# Substitutions in an antibody against an adhesin regulator

The target is the adhesin biosynthesis transcription regulatory protein of Gammaproteobacteria.

Target sequence: MRNLIQGGESVARFKLLLQLTKISSEGVQDALQDYLCKGYSDTASAALNGVQLSNFNRALHKLNDVAAIIEQIKDLDWQHLKSVK

Starting antibody Fv, numbered sequentially along each chain: VH: EVQLVQSGAEVKKPGESLKISCKGSGYTFTDEVFGWVRQMPGKGLEWMGIIAPIDGKTRYSPSFQGQVTISADKSITTAYLQWSSLKASDTAMYYCARIEFSSSGVLFALWGQGTLVTVSS VL: DIVMTQTPLSSPVTLGQPASISCRSSQSLLVGGGIYGLSWLQQRPGQPPRLLIYEASKRFSGVPDRFSGSGAGTDFTLKISRVEAEDVGVYYCMQSLNTPYTFGGGTKVEIK

Predicted complex (target, then binder):
Amino acid sequence: MRNLIQGGESVARFKLLLQLTKISSEGVQDALQDYLCKGYSDTASAALNGVQLSNFNRALHKLNDVAAIIEQIKDLDWQHLKSVK
Amino acid sequence: EVQLVQSGAEVKKPGESLKISCKGSGYTFTDEVFGWVRQMPGKGLEWMGIIAPIDGKTRYSPSFQGQVTISADKSITTAYLQWSSLKASDTAMYYCARIEFSSSGVLFALWGQGTLVTVSS
Amino acid sequence: DIVMTQTPLSSPVTLGQPASISCRSSQSLLVGGGIYGLSWLQQRPGQPPRLLIYEASKRFSGVPDRFSGSGAGTDFTLKISRVEAEDVGVYYCMQSLNTPYTFGGGTKVEIK
């Protein structure tokens, strides 16, 4: 189980995770990128992008849910790979 | 000890440009953010905007968007507030503040001594 | 924009007596988890503002325990249990929930 952490994501991985959500606000997307990729704090990310912290936190929870599903898929893929031949 | 030291008082005429500064003493963290606050004579406090010196990203209050420029030089931990053409209504005390961030919100924790700007015809 | 309304405008108090300052916001300042984006600042005559209280009720480092904050939602109070001469000044509430950050109009505390 993996929670996404401040500054812990590449931009490429972040954008893939974002595609698996319905998050459409550019301000929220930019705040998430500042937090996850540039390592700004959650409050700085929200403030600099003009986003309410509650909206930012809700969006981050959605990304954490997606990341958790991705880890489950990776676990199943690893089990499948070990069973091939 | 961390302190914010602002540039000295300014007496200007309308139409002149001005750049005032706010220098932090001590170490700068990557998420350090500076804010500017205006206090007109005999009035309360007004938030003008914030800047992250690490990449220069700014957020302005709508009342000040396009009226001032906020900038920073991260190598010397200094934030700036700049006017291209001063007006008499810009006469005020200008404070910088270092903003601290926590999971609970922003804090205007450390304040500079203020820079008095007087603009008179 | 979140409107912050302070009362009273002026609070003359006798030295050693309590003072109480109210702040009301036009919308809830709840950040989450019972935490509110509400601060109290003190501005002594001729000095910059100084942070006293954050998260509605937490004293900032170096602030005497005679200062206390309380409140929730949209209604907040700063109390000074025993006013001292050094407490003269203007007190501001400030919301940090949303940009633009906004301040109350200030309450002047003075010794009568």

All structures and binding effects here are predicted by computation rather than measured.

## 1. Heavy V33I and light N98V

Following heavy V33I and light N98V, how does the antibody compare with the start? It is predicted to bind better, and becomes the best design so far.

Heavy Val33 has no lasting contact, whereas the longer Ile33 reaches target Ala44 and Leu48. Light Val98 lies against target Gln52, as Asn98 does. The added hydrophobic contact may explain the gain, but neither substitution is tested alone.

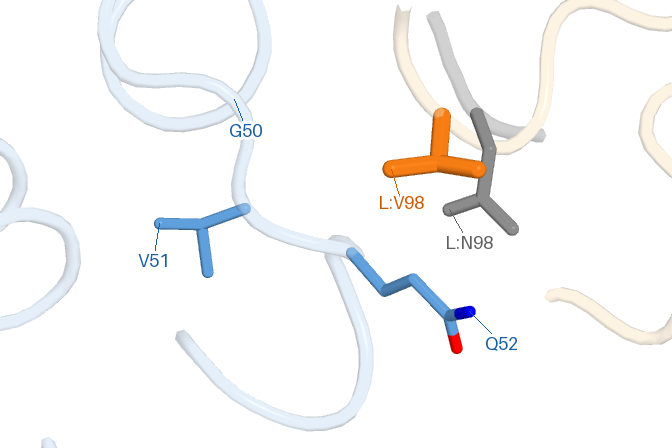
Light N98V, with the old side chain gray, the new one orange, and target Gly50, Val51 and Gln52 blue. Here and below, any dashes link polar atoms that lie close in one sampled model; some don't hold up in repeat predictions, and the text doesn't count them.

## 2. Heavy S102P and light T99P

Do heavy S102P and light T99P strengthen or weaken binding? They are predicted to weaken it, and are dropped.

Heavy Pro102 grazes target Thr43, like the serine. Light Pro99 turns a faint contact with target Gly50 into packing, but heavy Lys57 leaves target Leu48. Proline restricts the backbone, which may strain either loop.

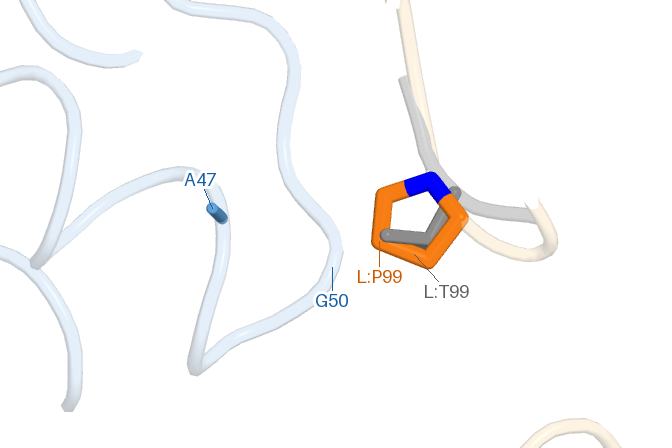
Light T99P with target Ala47 and Gly50.

## 3. Heavy I33L, D55S and R59E

Do heavy I33L, D55S and R59E help or harm? They harm predicted binding, so none is kept.

Beforehand, heavy Asp55 forms a salt bridge with target Lys38 and a hydrogen bond with Tyr40, heavy Arg59 lies along target Leu48 to Gly50, and heavy Ile33 meets target Ala44 and Leu48. The mutant cannot be placed reliably, so its contacts are unknown. Serine cannot keep the salt bridge and glutamate reverses a charge, either of which could be costly.

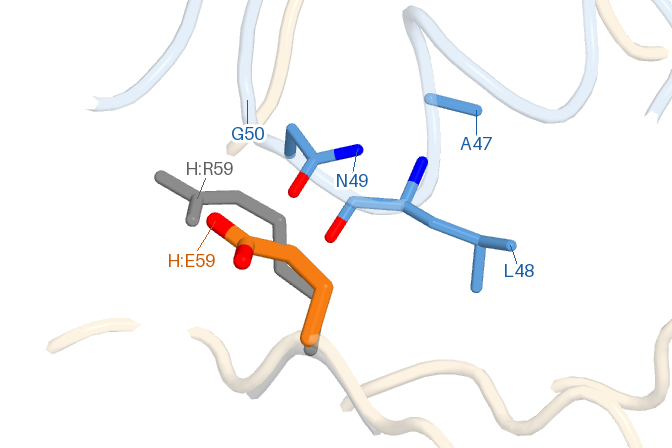
Heavy R59E with target Ala47, Leu48, Asn49 and Gly50.

## 4. Heavy G56S and G105A

Are heavy G56S and G105A worth making? Not for binding: little change is expected, and the glycines stay.

Heavy position 56 has no stable contact either way, and heavy Ala105 only brushes target Thr43, as glycine does. Heavy Ile33 loses target Ala44 at no evident cost.

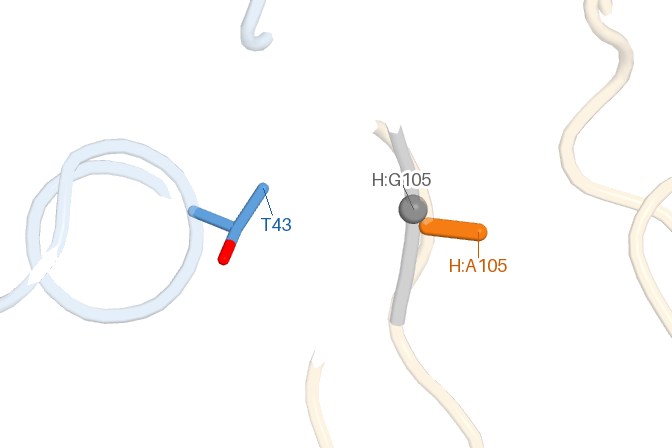
Heavy G105A with target Thr43.

## 5. Heavy I54V and S102T

What do heavy I54V and S102T mean for target engagement? Probably no change, by prediction, and neither is adopted here.

Heavy Val54 keeps isoleucine's contact with target Tyr40, suggesting that a smaller branched side chain suffices against this ring. Heavy Thr102 skims target Thr43 like the serine, and heavy Ile33 again loses target Ala44.

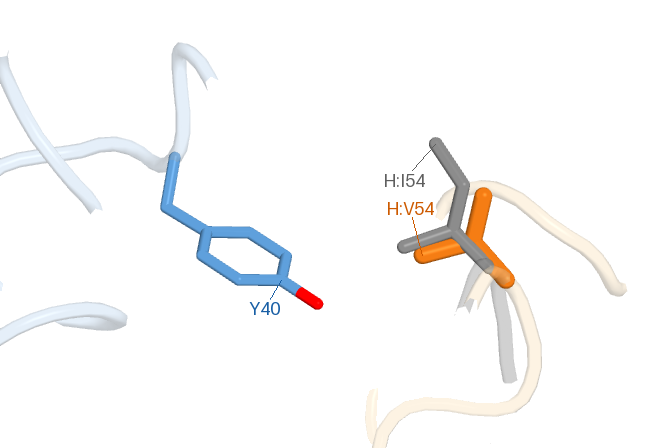
Heavy I54V with target Tyr40.

## 6. Heavy S102T and S104K

Are heavy S102T and S104K good or bad for binding? Good, in the model, and both are carried forward.

Heavy Thr102 still only skims target Thr43, while heavy Lys104 gives up serine's faint contact with target Leu53. The new contacts arise elsewhere: light Val98 spreads onto target Gly50 and Val51, and light Thr99 hydrogen-bonds to the backbone of target Ala47. The benefit therefore seems indirect.

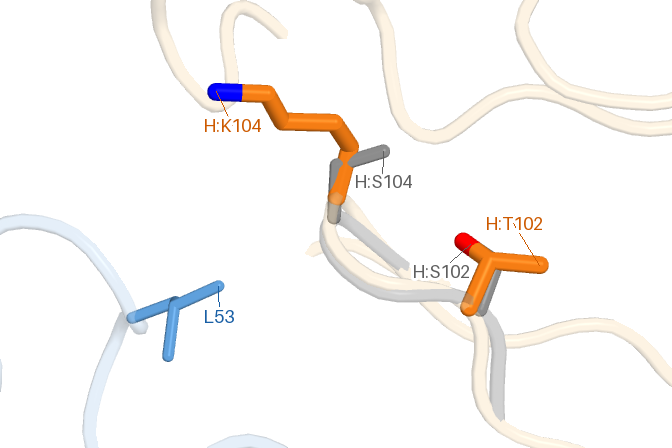
Heavy S102T and S104K with target Leu53.

## 7. Heavy F101L and light Y101K

After heavy F101L and light Y101K, how does the mutant compare with the best design so far? It is predicted to bind far worse, and is discarded.

Heavy Phe101 rests on target Thr43 and Ala44, and light Tyr101 grazes target Ala47. The mutant yields no trustworthy pose. Losing two aromatic rings, or placing a charge near a nonpolar patch, could unsettle the site, but the substitutions cannot be judged separately.

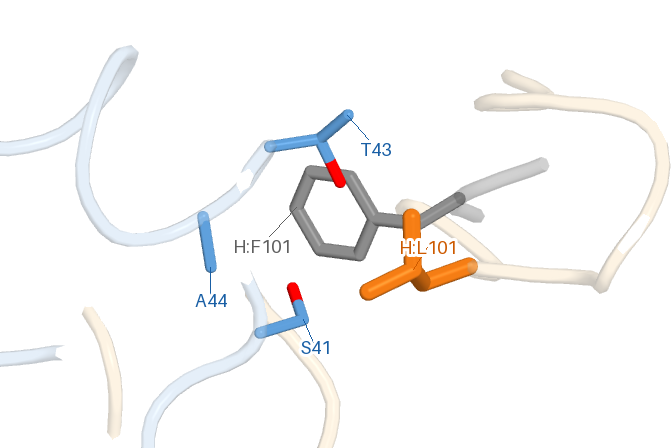
Heavy F101L, overlaid on the earlier design's pose, with target Ser41, Thr43 and Ala44.

## 8. Heavy T30A and light I35T

Should heavy T30A and light I35T strengthen or weaken binding? Neither: predicted binding stays about the same, and both are left behind.

Neither position holds the target steadily before or after, which may be why smaller side chains are tolerated.

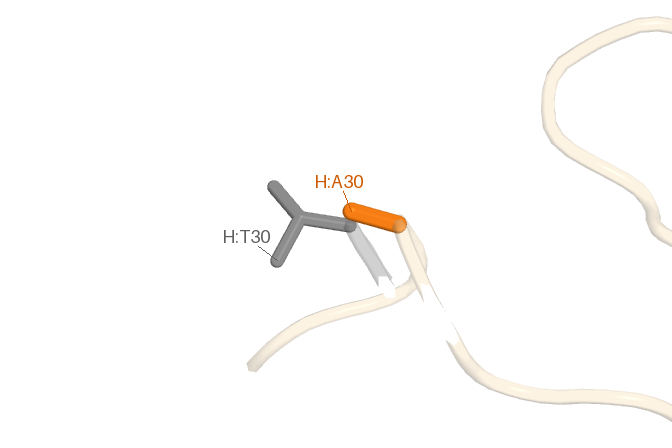
Heavy T30A, with no target residue near enough to draw.

## 9. Heavy I33W and T102V

Do heavy I33W and T102V help or harm? Neither, really, in computed binding, so the best design so far stands.

Heavy Trp33 keeps target Ala44 and Leu48 and adds Tyr40. Heavy Val102 gains a backbone hydrogen bond to target Thr43. However, heavy Ile50 loses target Ala47, and heavy Ala52 loses target Tyr40 and Leu48. The bulky ring seems to win contact at its neighbours' expense.

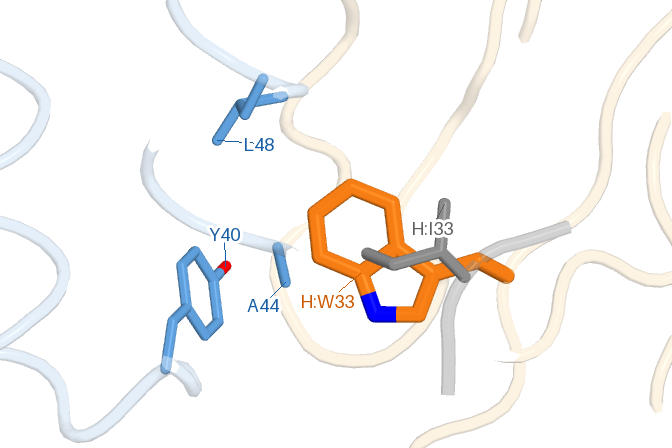
Heavy I33W with target Tyr40, Ala44 and Leu48.

## 10. Heavy I33P and R59Y, light Y101V

Is it worth combining heavy I33P and R59Y with light Y101V? Probably not: binding is predicted to fall, and the mutant is set aside.

Heavy Tyr59 covers target Leu48 to Gly50, as arginine does. But heavy Pro33 loses target Ala44 and Leu48, light Val101 loses tyrosine's slight touch on target Ala47, and light Val98 leaves target Gly50. Thinner packing is a plausible cause.

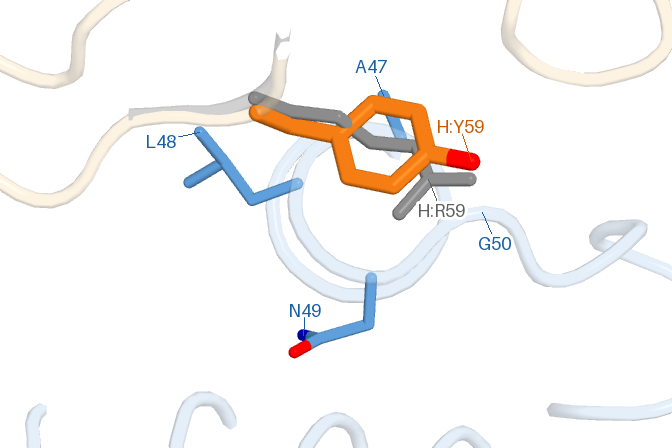
Heavy R59Y with target Ala47, Leu48, Asn49 and Gly50.

## 11. Light V31I and V98Y

What follows for engagement from light V31I and V98Y? Weaker engagement is predicted, so both valines remain.

Light Ile31, like valine, only brushes target Leu53 and Ser54. Light Tyr98 keeps target Gln52 but loses Gly50 and Val51, perhaps because its ring is too large to settle against this loop.

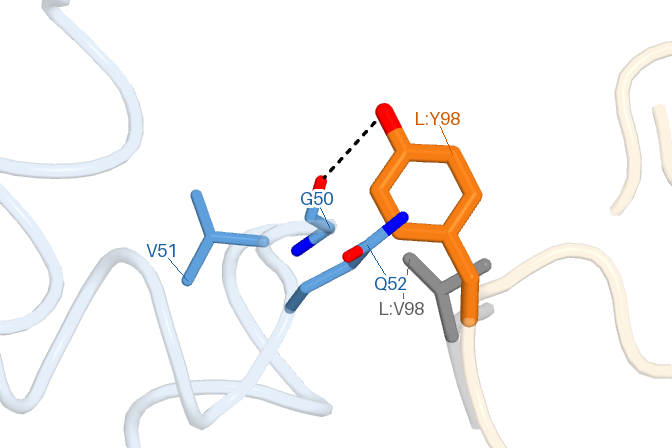
Light V98Y with target Gly50, Val51 and Gln52.

## 12. Heavy T28I and I99L, light G32I

Good or bad for binding: heavy T28I and I99L with light G32I? Good, by prediction, and all three are kept.

Neither heavy position has a steady contact before or after. Light Ile32 just reaches target Asn57, which glycine does not, and heavy Thr102 gains a backbone hydrogen bond to target Thr43. The loops may sit differently, though no single substitution can take the credit.

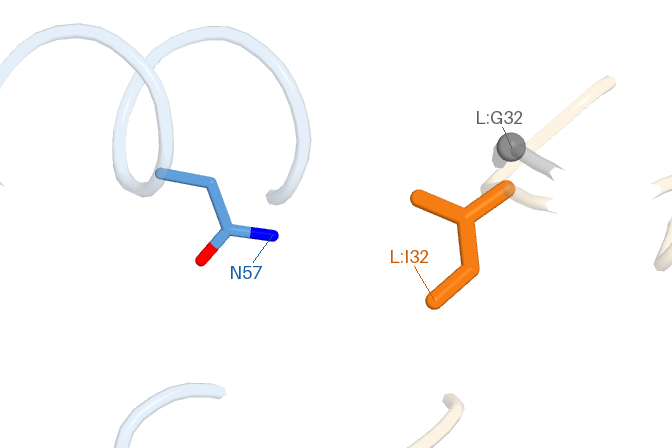
Light G32I with target Asn57.

## 13. Heavy E32L and P53I

With heavy E32L and P53I, how does binding compare with the best design so far? It is modelled as better, and this mutant takes over.

Neither position engages the target steadily in either form. Nearby, though, heavy Thr30 now meets target Tyr40, and heavy Asp31 hydrogen-bonds to the backbone and side chain of target Ser41. The light-chain contacts gained in mutant 6 disappear. Reshaped heavy loops may make that trade worthwhile.

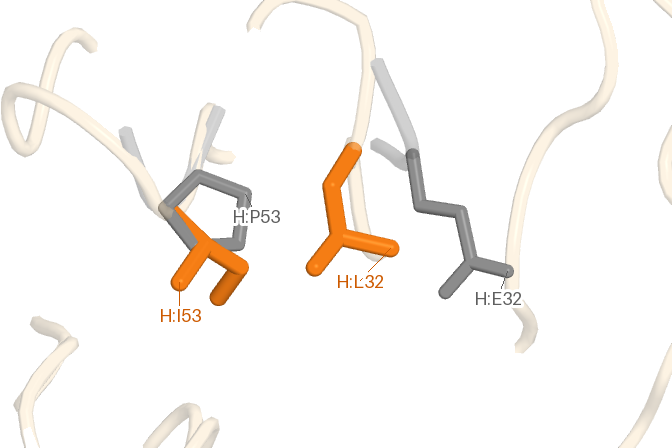
Heavy E32L and P53I, with no target residue near enough to draw.

## 14. Heavy D31S, A52M and F101N

Do heavy D31S, A52M and F101N strengthen or weaken binding? They are expected to weaken it, and are dropped.

Heavy Ser31 loses aspartate's bonds to target Ser41, and heavy Met52 keeps target Tyr40 but loses Leu48. Heavy Asn101 swaps aromatic packing for hydrogen bonds to target Ser41 and Thr43. Heavy Thr30, heavy Thr102 and light Ile32 also lose contacts. The new bonds, with renewed packing by heavy Ile33 and light Val98, apparently cannot compensate.

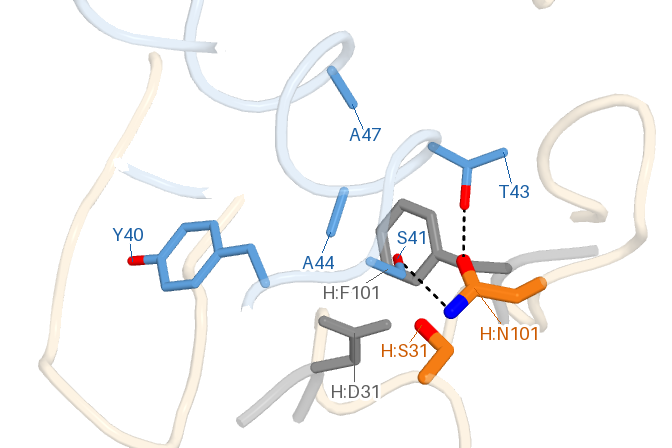
Heavy F101N and D31S with target Tyr40, Ser41, Thr43 and Ala44.

## 15. Heavy I33V and light V98T

Do heavy I33V and light V98T help or harm? Neither, in predicted binding, and they are not retained.

Heavy Ile33, by now touching only target Leu48, loses that contact as valine. Light Thr98 merely grazes target Gln52, where valine packs. Both contacts seem dispensable in this setting.

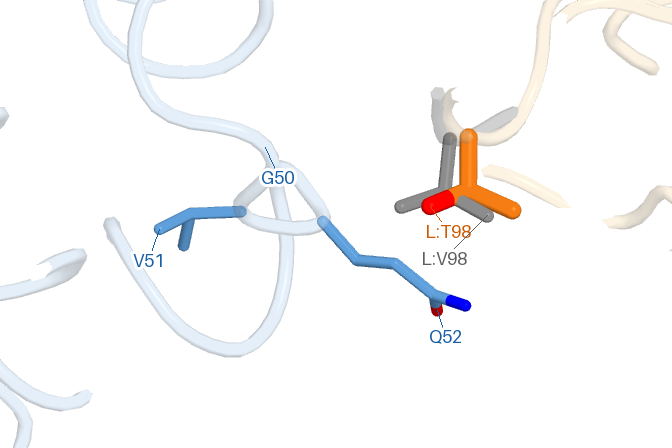
Light V98T with target Gly50, Val51 and Gln52.

## What does this target want?

Mutant 13 is the overall best, carrying the substitutions of mutants 1, 6, 12 and 13. It is predicted to bind far better than the start, with a confidently modelled interface.

Final sequence: VH: EVQLVQSGAEVKKPGESLKISCKGSGYIFTDLIFGWVRQMPGKGLEWMGIIAIIDGKTRYSPSFQGQVTISADKSITTAYLQWSSLKASDTAMYYCARLEFTSKGVLFALWGQGTLVTVSS VL: DIVMTQTPLSSPVTLGQPASISCRSSQSLLVIGGIYGLSWLQQRPGQPPRLLIYEASKRFSGVPDRFSGSGAGTDFTLKISRVEAEDVGVYYCMQSLVTPYTFGGGTKVEIK

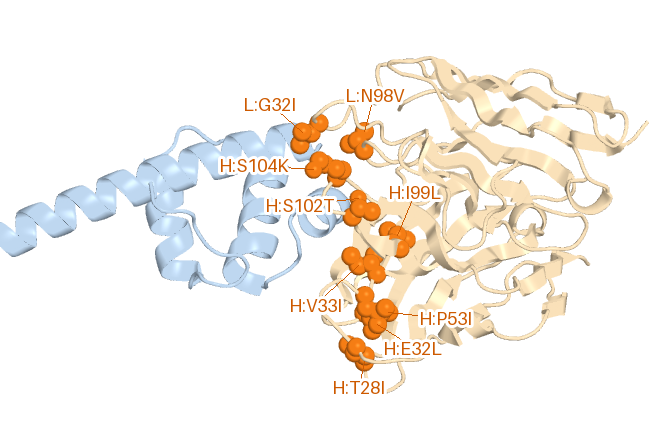
The final complex, with the target pale blue, the antibody pale orange and side chains that differ from the start as orange spheres.

The predictions favor nonpolar cover for target Tyr40, Thr43, Ala44 and Leu48, supplied by aromatic heavy Phe101, small heavy Ala52 and aliphatic heavy Ile50. Heavy position 33 accepts valine, isoleucine or tryptophan in the combinations tried.

Around this patch they favor polar partners: heavy Asp55 for target Lys38, heavy Lys57 for target Asp34, heavy Asp31 for target Ser41, and the backbone of heavy Thr102 for target Thr43. Long heavy Arg59 lines target Leu48 to Gly50, while aliphatic light Val31, Ile32, Leu97 and Val98 cover target Gln52 to Ser54. Loop positions without direct contacts also deserve attention.

They disfavor mutants that remove the ring at heavy or light 101, put proline into contacting loops, alter the charges at heavy 55 and 59, or place a bulky ring at light 98. Each of these warnings rests on substitutions made together.